# Fitting a nanobody to a BlaI/MecI/CopY family regulator

The site on this target poses a mixed chemical problem. Nonpolar side chains lie among charged groups and amides, so a binder must cover the oily patches while leaving the polar groups with partners or with access to water. The target is a BlaI/MecI/CopY family transcriptional regulator from Saprospirales, possibly just one domain of it, and the binder is a nanobody (VHH).

Target sequence: MTDRKPTDAELEVLRILWEHGPSSVRFVNEALSKNREVVYTTTLKMMQVMTEKKGFLKRDTSDRTHLYEALLTQEQVQQNMFDRMLDSVFQGSPLKLVVQALGHENTSLEDLEAIKEIISQLEKEKQ

Starting nanobody: QVQLVESGGGLVQPGRSLRLSCAASGYTSRNQGKAWYRQAPGKQRELVASISVSGSSYYADSVKGRFTISRDNGKNTVYLQMNSLKPEDTAVYYCNVILYDYWGQGTQVTVSS

Folding the sequences together gives this model.
Amino acid sequence: MTDRKPTDAELEVLRILWEHGPSSVRFVNEALSKNREVVYTTTLKMMQVMTEKKGFLKRDTSDRTHLYEALLTQEQVQQNMFDRMLDSVFQGSPLKLVVQALGHENTSLEDLEAIKEIISQLEKEKQ
Amino acid sequence: QVQLVESGGGLVQPGRSLRLSCAASGYTSRNQGKAWYRQAPGKQRELVASISVSGSSYYADSVKGRFTISRDNGKNTVYLQMNSLKPEDTAVYYCNVILYDYWGQGTQVTVSS
């Protein structure tokens, strides 16, 4: 079985489908091509593999033009990337990752107050 | 951390039905899509059906109309209802958490007269 993480190219396809909804291979290929040359047959094969082998997309074949739709949400992909970072960089320690994130210069006081509430709720659930 | 346990396989005659179950554990598995794959002897593992968190589903052409994937989020369990079974459906069926390399041990389905 191949790596279950979406490749960078597959993430680009997912982002297009999240933004535009069900779309044809031509539409996706044209969107990818706005920034770089992308061969249509490469896009077609990638979306077929994402559908037929990886389970990332589904397609509707009820019309001559097949439409593809993401089966994954942005949140699901974010969770997967978080889990991989946790395992690979932070040795499976959520504490180490959280400490690093809280020390980030972009963490606001509003964020900290929200995090305190989350912690309080989790503590109640452990009792 | 995540464990997947498949069950419900067996030997059945062509035209009959089976229902496979995949009980999942671990927090990560609860909010992820699930899939059924199968592997026949001498063949590569192939995607049979998948279901998103919201219940949207995909089916391989070879099983469309005969198989139905469903999920019960309260039990963190995924099902594969397999109707009108054919000899070519004979395989070990595996449950998988989409995006992750989490697999069960598989359950054998044999369709033979």

Numbering runs sequentially along each chain and follows no antibody scheme. All structures are computed, and every effect on binding comes from a calculated interface score rather than an experiment.

At the start, the binder's CDR3 lies against the target's P6, F56, L72 and the helical stretch from Q76 to R84. CDR2 meets the target's T51, K58 and L71, while framework Y37 hydrogen bonds to its R4 and K53. Each trial makes one replacement in the running best and is compared with it.

## Trial 1: S to T at position 50

What does adding a methyl group to this CDR2 serine do?

Result: Predicted binding is improved, and T50 is carried forward. Both serine and threonine only graze the target's G55 and L71, so the contacts do not explain the gain.

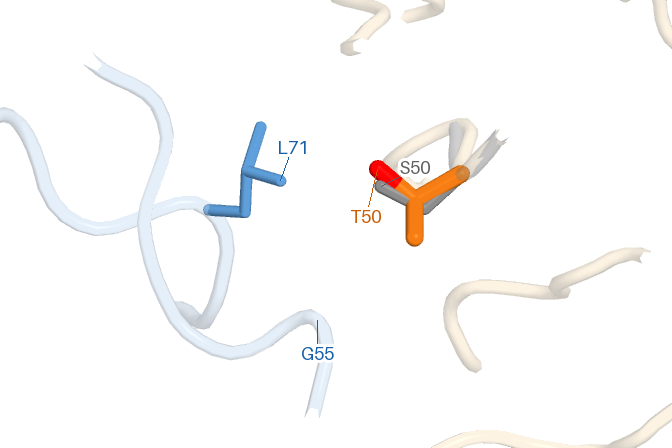
S to T at binder position 50 near G55 and L71, with the old side chain gray, the new one orange and target residues blue. These views use one predicted model apiece and draw its polar contacts as dashes; the text counts only contacts that most of the models share.

## Trial 2: I to V at position 98

How does a shorter branched side chain fare in CDR3?

Result: Valine is superior by the score and joins the running best. Like isoleucine, it rests on the target's F56, and the binder's T50 now settles against the target's G55 and L71. Removing a carbon may let the surfaces sit closer.

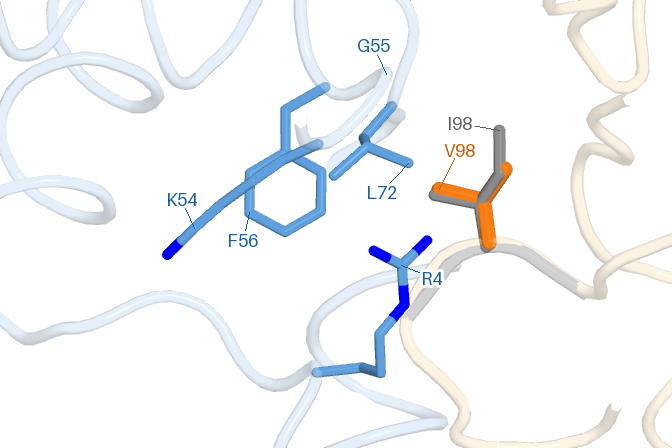
I to V at binder position 98, with the target's G55, F56 and L72.

## Trial 3: L to S at position 99

What happens when this CDR3 leucine becomes small and polar?

Result: Predicted binding is reduced, so L99 stays. Leucine touches the target's P6, F56, L72, V77 and N80. Serine keeps F56, L72 and a backbone hydrogen bond to N80, but no longer reaches P6 or V77. It probably underfills a largely nonpolar pocket, and new contacts from the binder's Y100, D101 and W103 do not compensate.

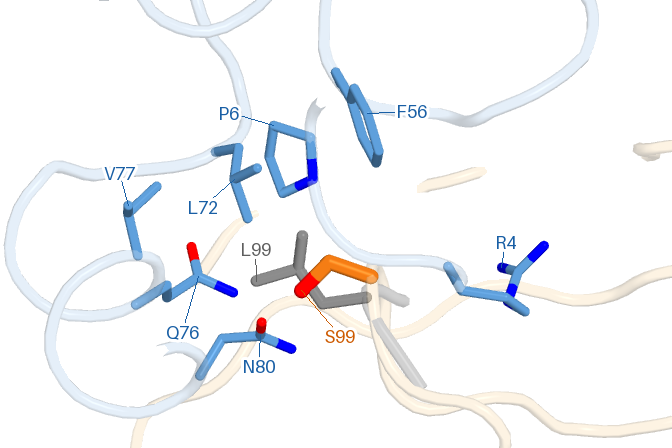
L to S at binder position 99, with the target's P6, F56, L72, V77 and N80.

## Trial 4: L to T at position 99

How does threonine, polar but branched, compare with the leucine?

Result: It is inferior by the score and is dropped. Threonine retains the target's P6, F56 and L72 and adds hydrogen bonds to N80 and R84, but loses V77. The binder's N31 also loses its backbone bond to the target's Q76. Extra polar bonds seem a poor exchange for leucine's nonpolar reach.

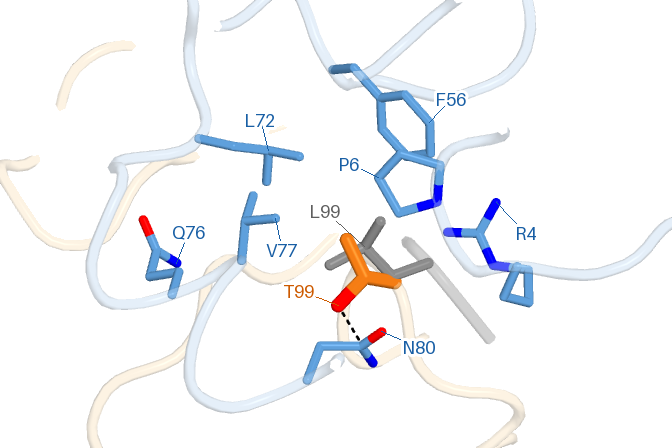
L to T at binder position 99, with the target's P6, F56, V77 and N80.

## Trial 5: Y to R at position 100

What follows from exchanging this CDR3 ring for a positive charge?

Result: The replacement is predicted to diminish binding sharply, and Y100 remains. Tyrosine lies against the target's N80 and hydrogen bonds to D83. Arginine could in principle pair with that aspartate, but the complex cannot be modelled reliably, so the cause of the loss is uncertain.

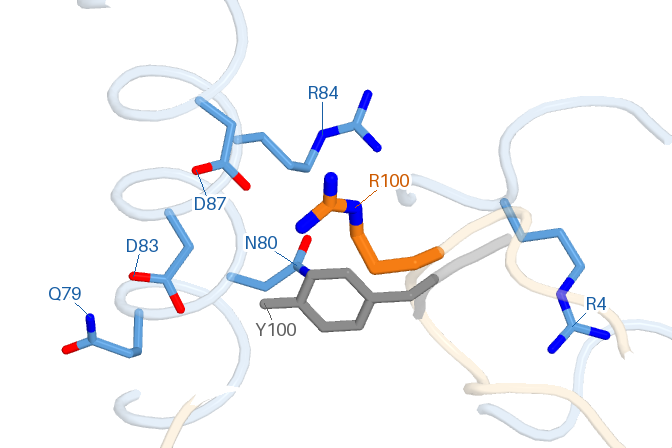
Y to R at binder position 100, with the target's R4, N80, D83 and R84.

## Trial 6: D to S at position 101

What is the effect of removing this negative charge from CDR3?

Result: Predicted binding is reduced, and D101 is kept. Aspartate touches the target's T2, whereas serine touches M1 and hydrogen bonds to the T2 backbone. These contacts do not account for the loss. One possibility is that a negative charge suits the nearby target R4.

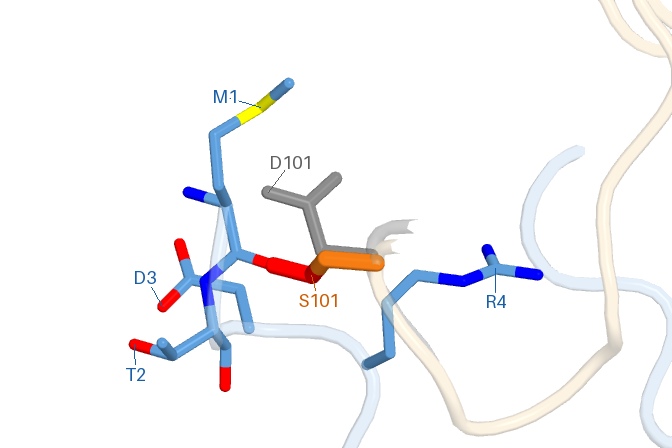
D to S at binder position 101, with target residues M1 to R4.

## Trial 7: S to W at position 56

How does a large aromatic side chain fare at this CDR2 position?

Result: Tryptophan is far inferior by the score and is discarded. Serine hydrogen bonds to the target's K58, while the tryptophan variant yields no trustworthy placement. A broad, rigid ring may be hard to accommodate here.

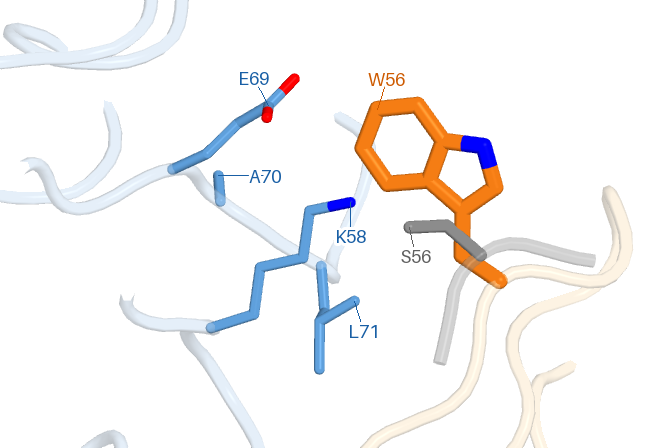
S to W at binder position 56, with the target's K58, E69 and L71.

## Trial 8: G to P at position 33

What happens when a flexible CDR1 glycine becomes a rigid proline?

Result: This is predicted to boost binding, and P33 enters the running best. Glycine only brushes the target's Q76, whereas proline sits against both L72 and Q76. It plausibly fills a small gap and steadies the loop. Elsewhere, the binder's Y58 gains contact with the target's E52 and Y100 bonds to the target's N80 backbone, although S56 loses its bond to the target's K58.

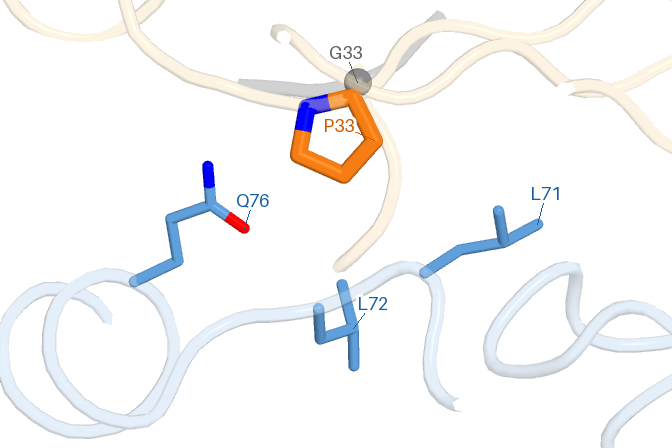
G to P at binder position 33, with the target's L71, L72 and Q76.

## Trial 9: Y to W at position 58

Does enlarging this CDR2 ring make a difference?

Result: Predicted binding is essentially unchanged, so Y58 stays. Either ring covers the target's T51, E52 and K58, suggesting that a flat face matters more than its exact size. The binder's S56 regains its bond to the target's K58, while S52 slips off the target's L71.

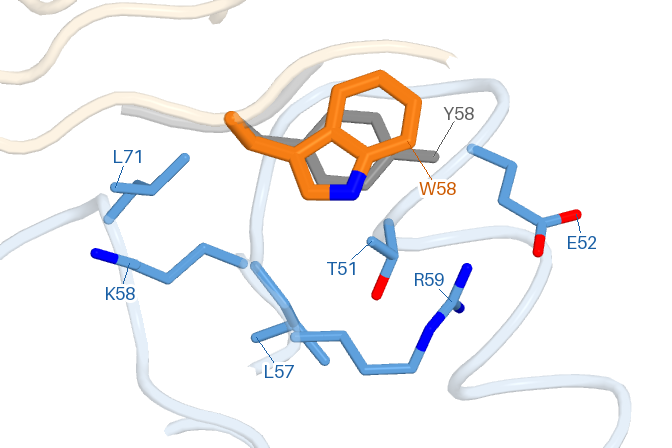
Y to W at binder position 58, with the target's T51, E52 and K58.

## Trial 10: Y to H at position 100

How does a smaller, nitrogen-containing ring perform in CDR3?

Result: Histidine is inferior by the score and is not adopted. Tyrosine lies along the target's N80 and D83, hydrogen bonding to D83 and the N80 backbone. Histidine makes only a hydrogen bond to N80 and is probably too short to reach D83. The binder's Q32 and L47 also lose touch with the target's Q76 and K53, respectively.

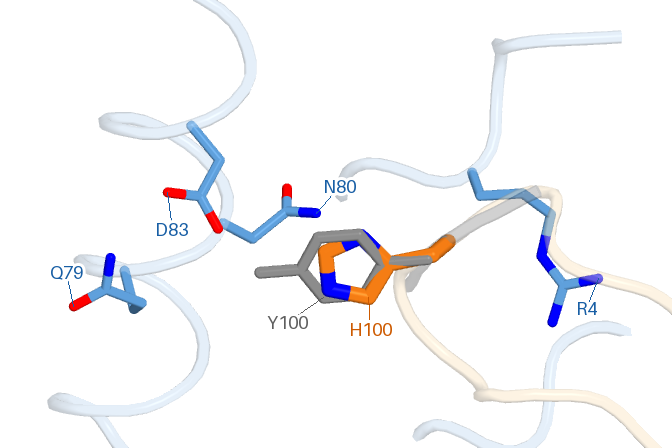
Y to H at binder position 100, with the target's N80 and D83.

## Trial 11: T to K at position 28

What does a long, positive side chain do in CDR1?

Result: Predicted binding stays about level, and T28 is retained. Threonine scarcely meets the target's D83. Lysine leans against it without forming a salt bridge, and the binder's Q32 loses contact with the target's Q76. Merely bringing opposite charges close appears to earn little here.

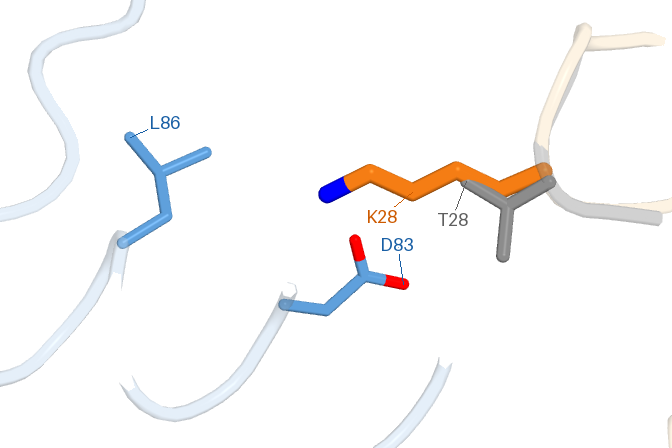
T to K at binder position 28, with the target's D83 and L86 and the old binder laid onto the new pose.

## Trial 12: Y to F at position 100

What happens if this tyrosine loses just its hydroxyl?

Result: The replacement is predicted to diminish binding, so Y100 stays. Phenylalanine still lies along the target's N80 and D83, but the hydrogen bonds to D83 and the N80 backbone disappear. Together with the histidine trial, this suggests that the position needs both the ring's reach and the hydroxyl's bond to D83.

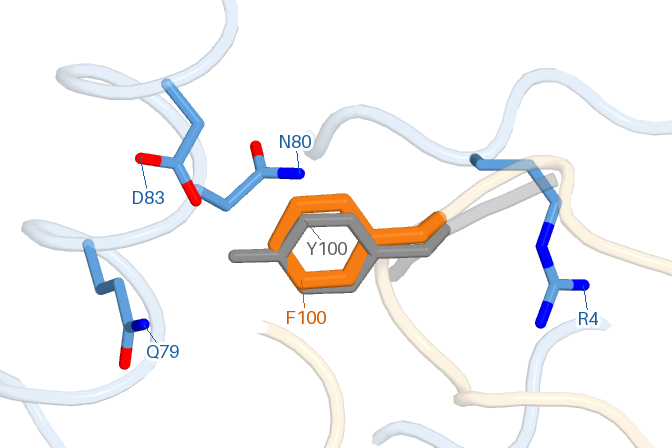
Y to F at binder position 100, with the target's Q79, N80 and D83.

## Trial 13: S to R at position 56

How does a flexible, charged side chain compare with this CDR2 serine?

Result: The two are comparable by the score, and S56 remains. In the running best, serine only skims the target's K58 and L71. Arginine contacts L71, forms a salt bridge with E69 and hydrogen bonds to the A70 backbone. It may bend to fit where tryptophan cannot, while the cost of ordering it and shedding water could cancel the new bonds.

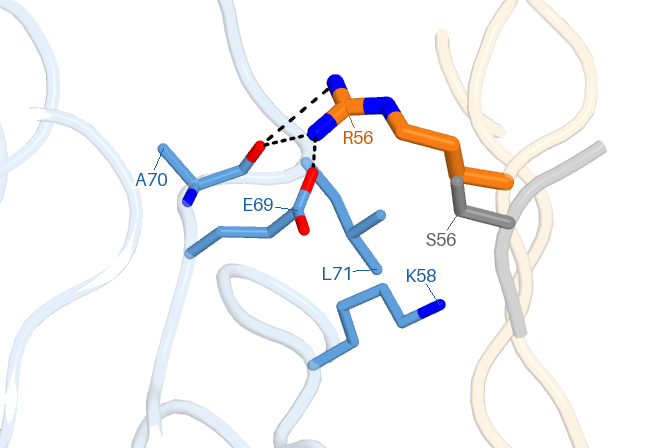
S to R at binder position 56, with the target's E69, A70 and L71.

## Trial 14: V to Y at position 98

What does an aromatic ring do in place of this CDR3 valine?

Result: Predicted binding is greatly reduced, and V98 is kept. Valine rests on the target's F56, but no dependable arrangement emerges for tyrosine. Since isoleucine also trails valine, the space is probably tight.

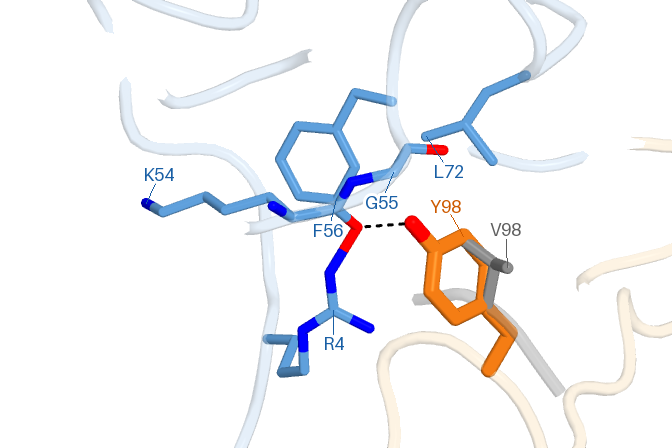
V to Y at binder position 98, with the target's K54, G55 and F56.

## Trial 15: S to F at position 52

How does a large nonpolar ring fare in place of this CDR2 serine?

Result: Phenylalanine is far inferior by the score, so S52 stays. Serine already touches the target's L71. Although leucine is a natural partner for phenylalanine, the variant cannot be positioned with confidence, perhaps because the ring has no room.

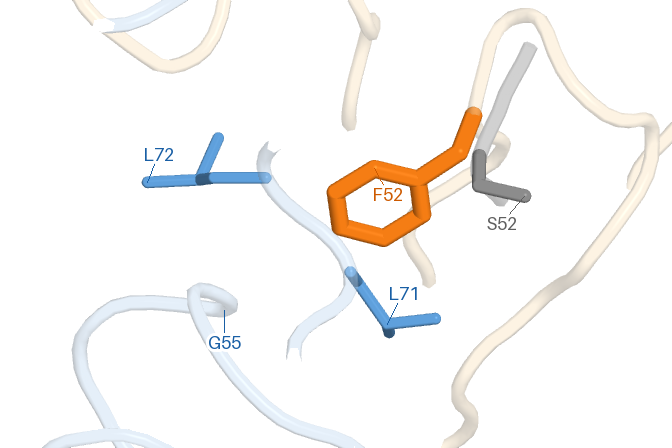
S to F at binder position 52, with the target's G55, L71 and L72.

## Trial 16: D to K at position 101

What is the effect of reversing this CDR3 charge?

Result: Predicted binding is reduced, and D101 remains. Aspartate now touches the target's M1, while lysine makes only glancing contact with D3 and R4. Both serine and lysine give up the negative charge, which fits a preference for an acid near the target's R4, though no salt bridge is seen.

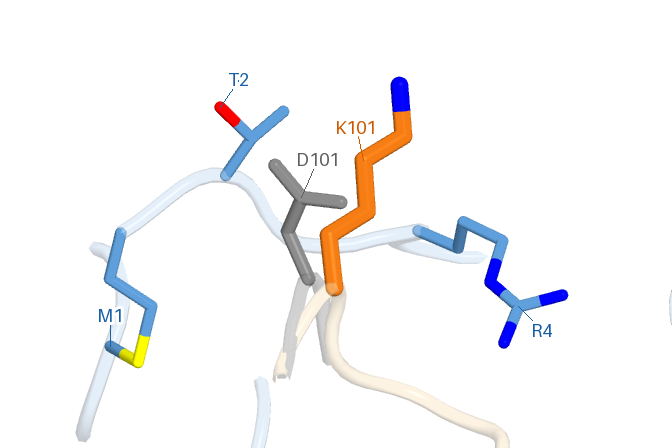
D to K at binder position 101, with the target's M1, T2 and R4.

## Trial 17: P to H at position 33

How does histidine compare with the CDR1 proline?

Result: It is predicted to diminish binding greatly, and P33 is retained. Histidine keeps proline's contacts with the target's L72 and Q76, adding L71 and a hydrogen bond to the G55 backbone. However, the binder's S52 and Y58 lose the target's L71 and E52, respectively. The larger ring may displace CDR2, and proline's rigidity is gone.

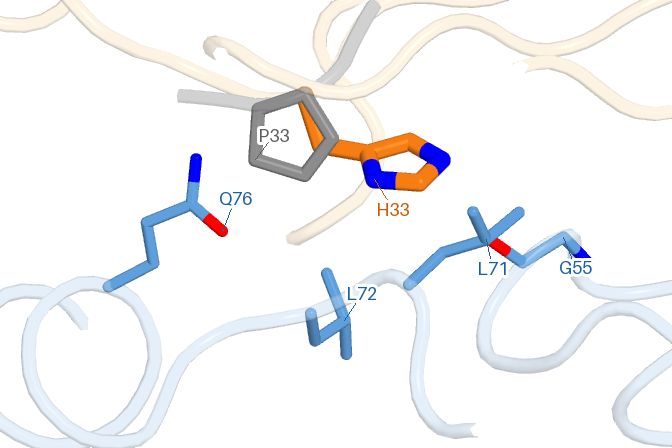
P to H at binder position 33, with the target's G55, L71, L72 and Q76.

## Trial 18: L to F at position 99

What happens when this CDR3 leucine becomes larger but stays nonpolar?

Result: Predicted binding is much reduced, so L99 stays. Phenylalanine keeps most of leucine's partners, trades the target's Q76 for K5 and adds a backbone bond to R84, while the binder's S52 leaves the target's L71. These shifts hardly explain so large a loss. With serine and threonine also inferior, the pocket appears to match leucine's size and shape.

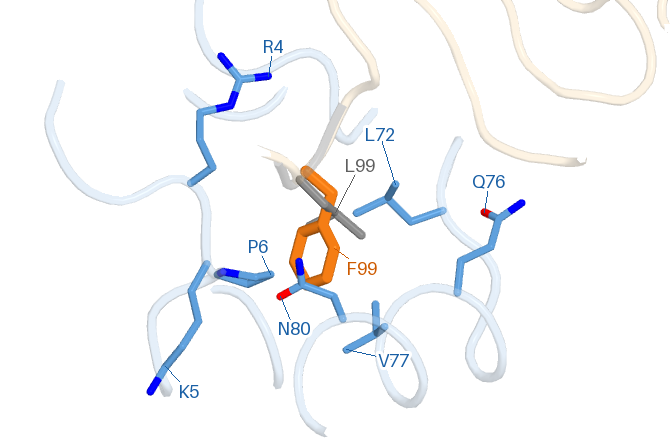
L to F at binder position 99, with the target's K5, P6, Q76 and V77.

## The resulting design

The best design overall carries S to T at position 50, I to V at position 98 and G to P at position 33. Its predicted binding is greatly improved over the start, and its modelled interface is moderately confident.

Final sequence: QVQLVESGGGLVQPGRSLRLSCAASGYTSRNQPKAWYRQAPGKQRELVATISVSGSSYYADSVKGRFTISRDNGKNTVYLQMNSLKPEDTAVYYCNVVLYDYWGQGTQVTVSS

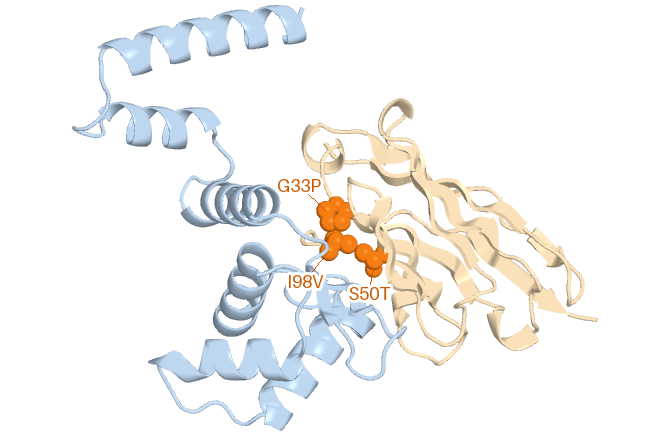
The whole final complex, with the target pale blue, the binder pale orange and side chains that differ from the start as orange spheres.

## What this target wants from a binder

The predictions favor a closely fitted CDR3. Leucine at position 99 fills the pocket around the target's P6, F56, L72 and V77, and a compact valine at 98 meets the target's F56. Position 100 needs tyrosine's ring and hydroxyl for the target's N80 and D83, and aspartate is preferred at 101.

Around this core, the predictions favor small side chains: proline at 33 against the target's L72 and Q76, threonine at 50 against its G55 and L71, and serine at 52. Either tyrosine or tryptophan serves at 58. The binder's Y37 and N96 hydrogen bond to the target's R4, but neither is tested.

The predictions argue against bulky rings at binder positions 33, 52, 56, 98 and 99, small polar residues at 99, and giving up the tyrosine at 100 or the acid at 101. Positive charges at 28 and 56 are tolerated but bring no predicted gain.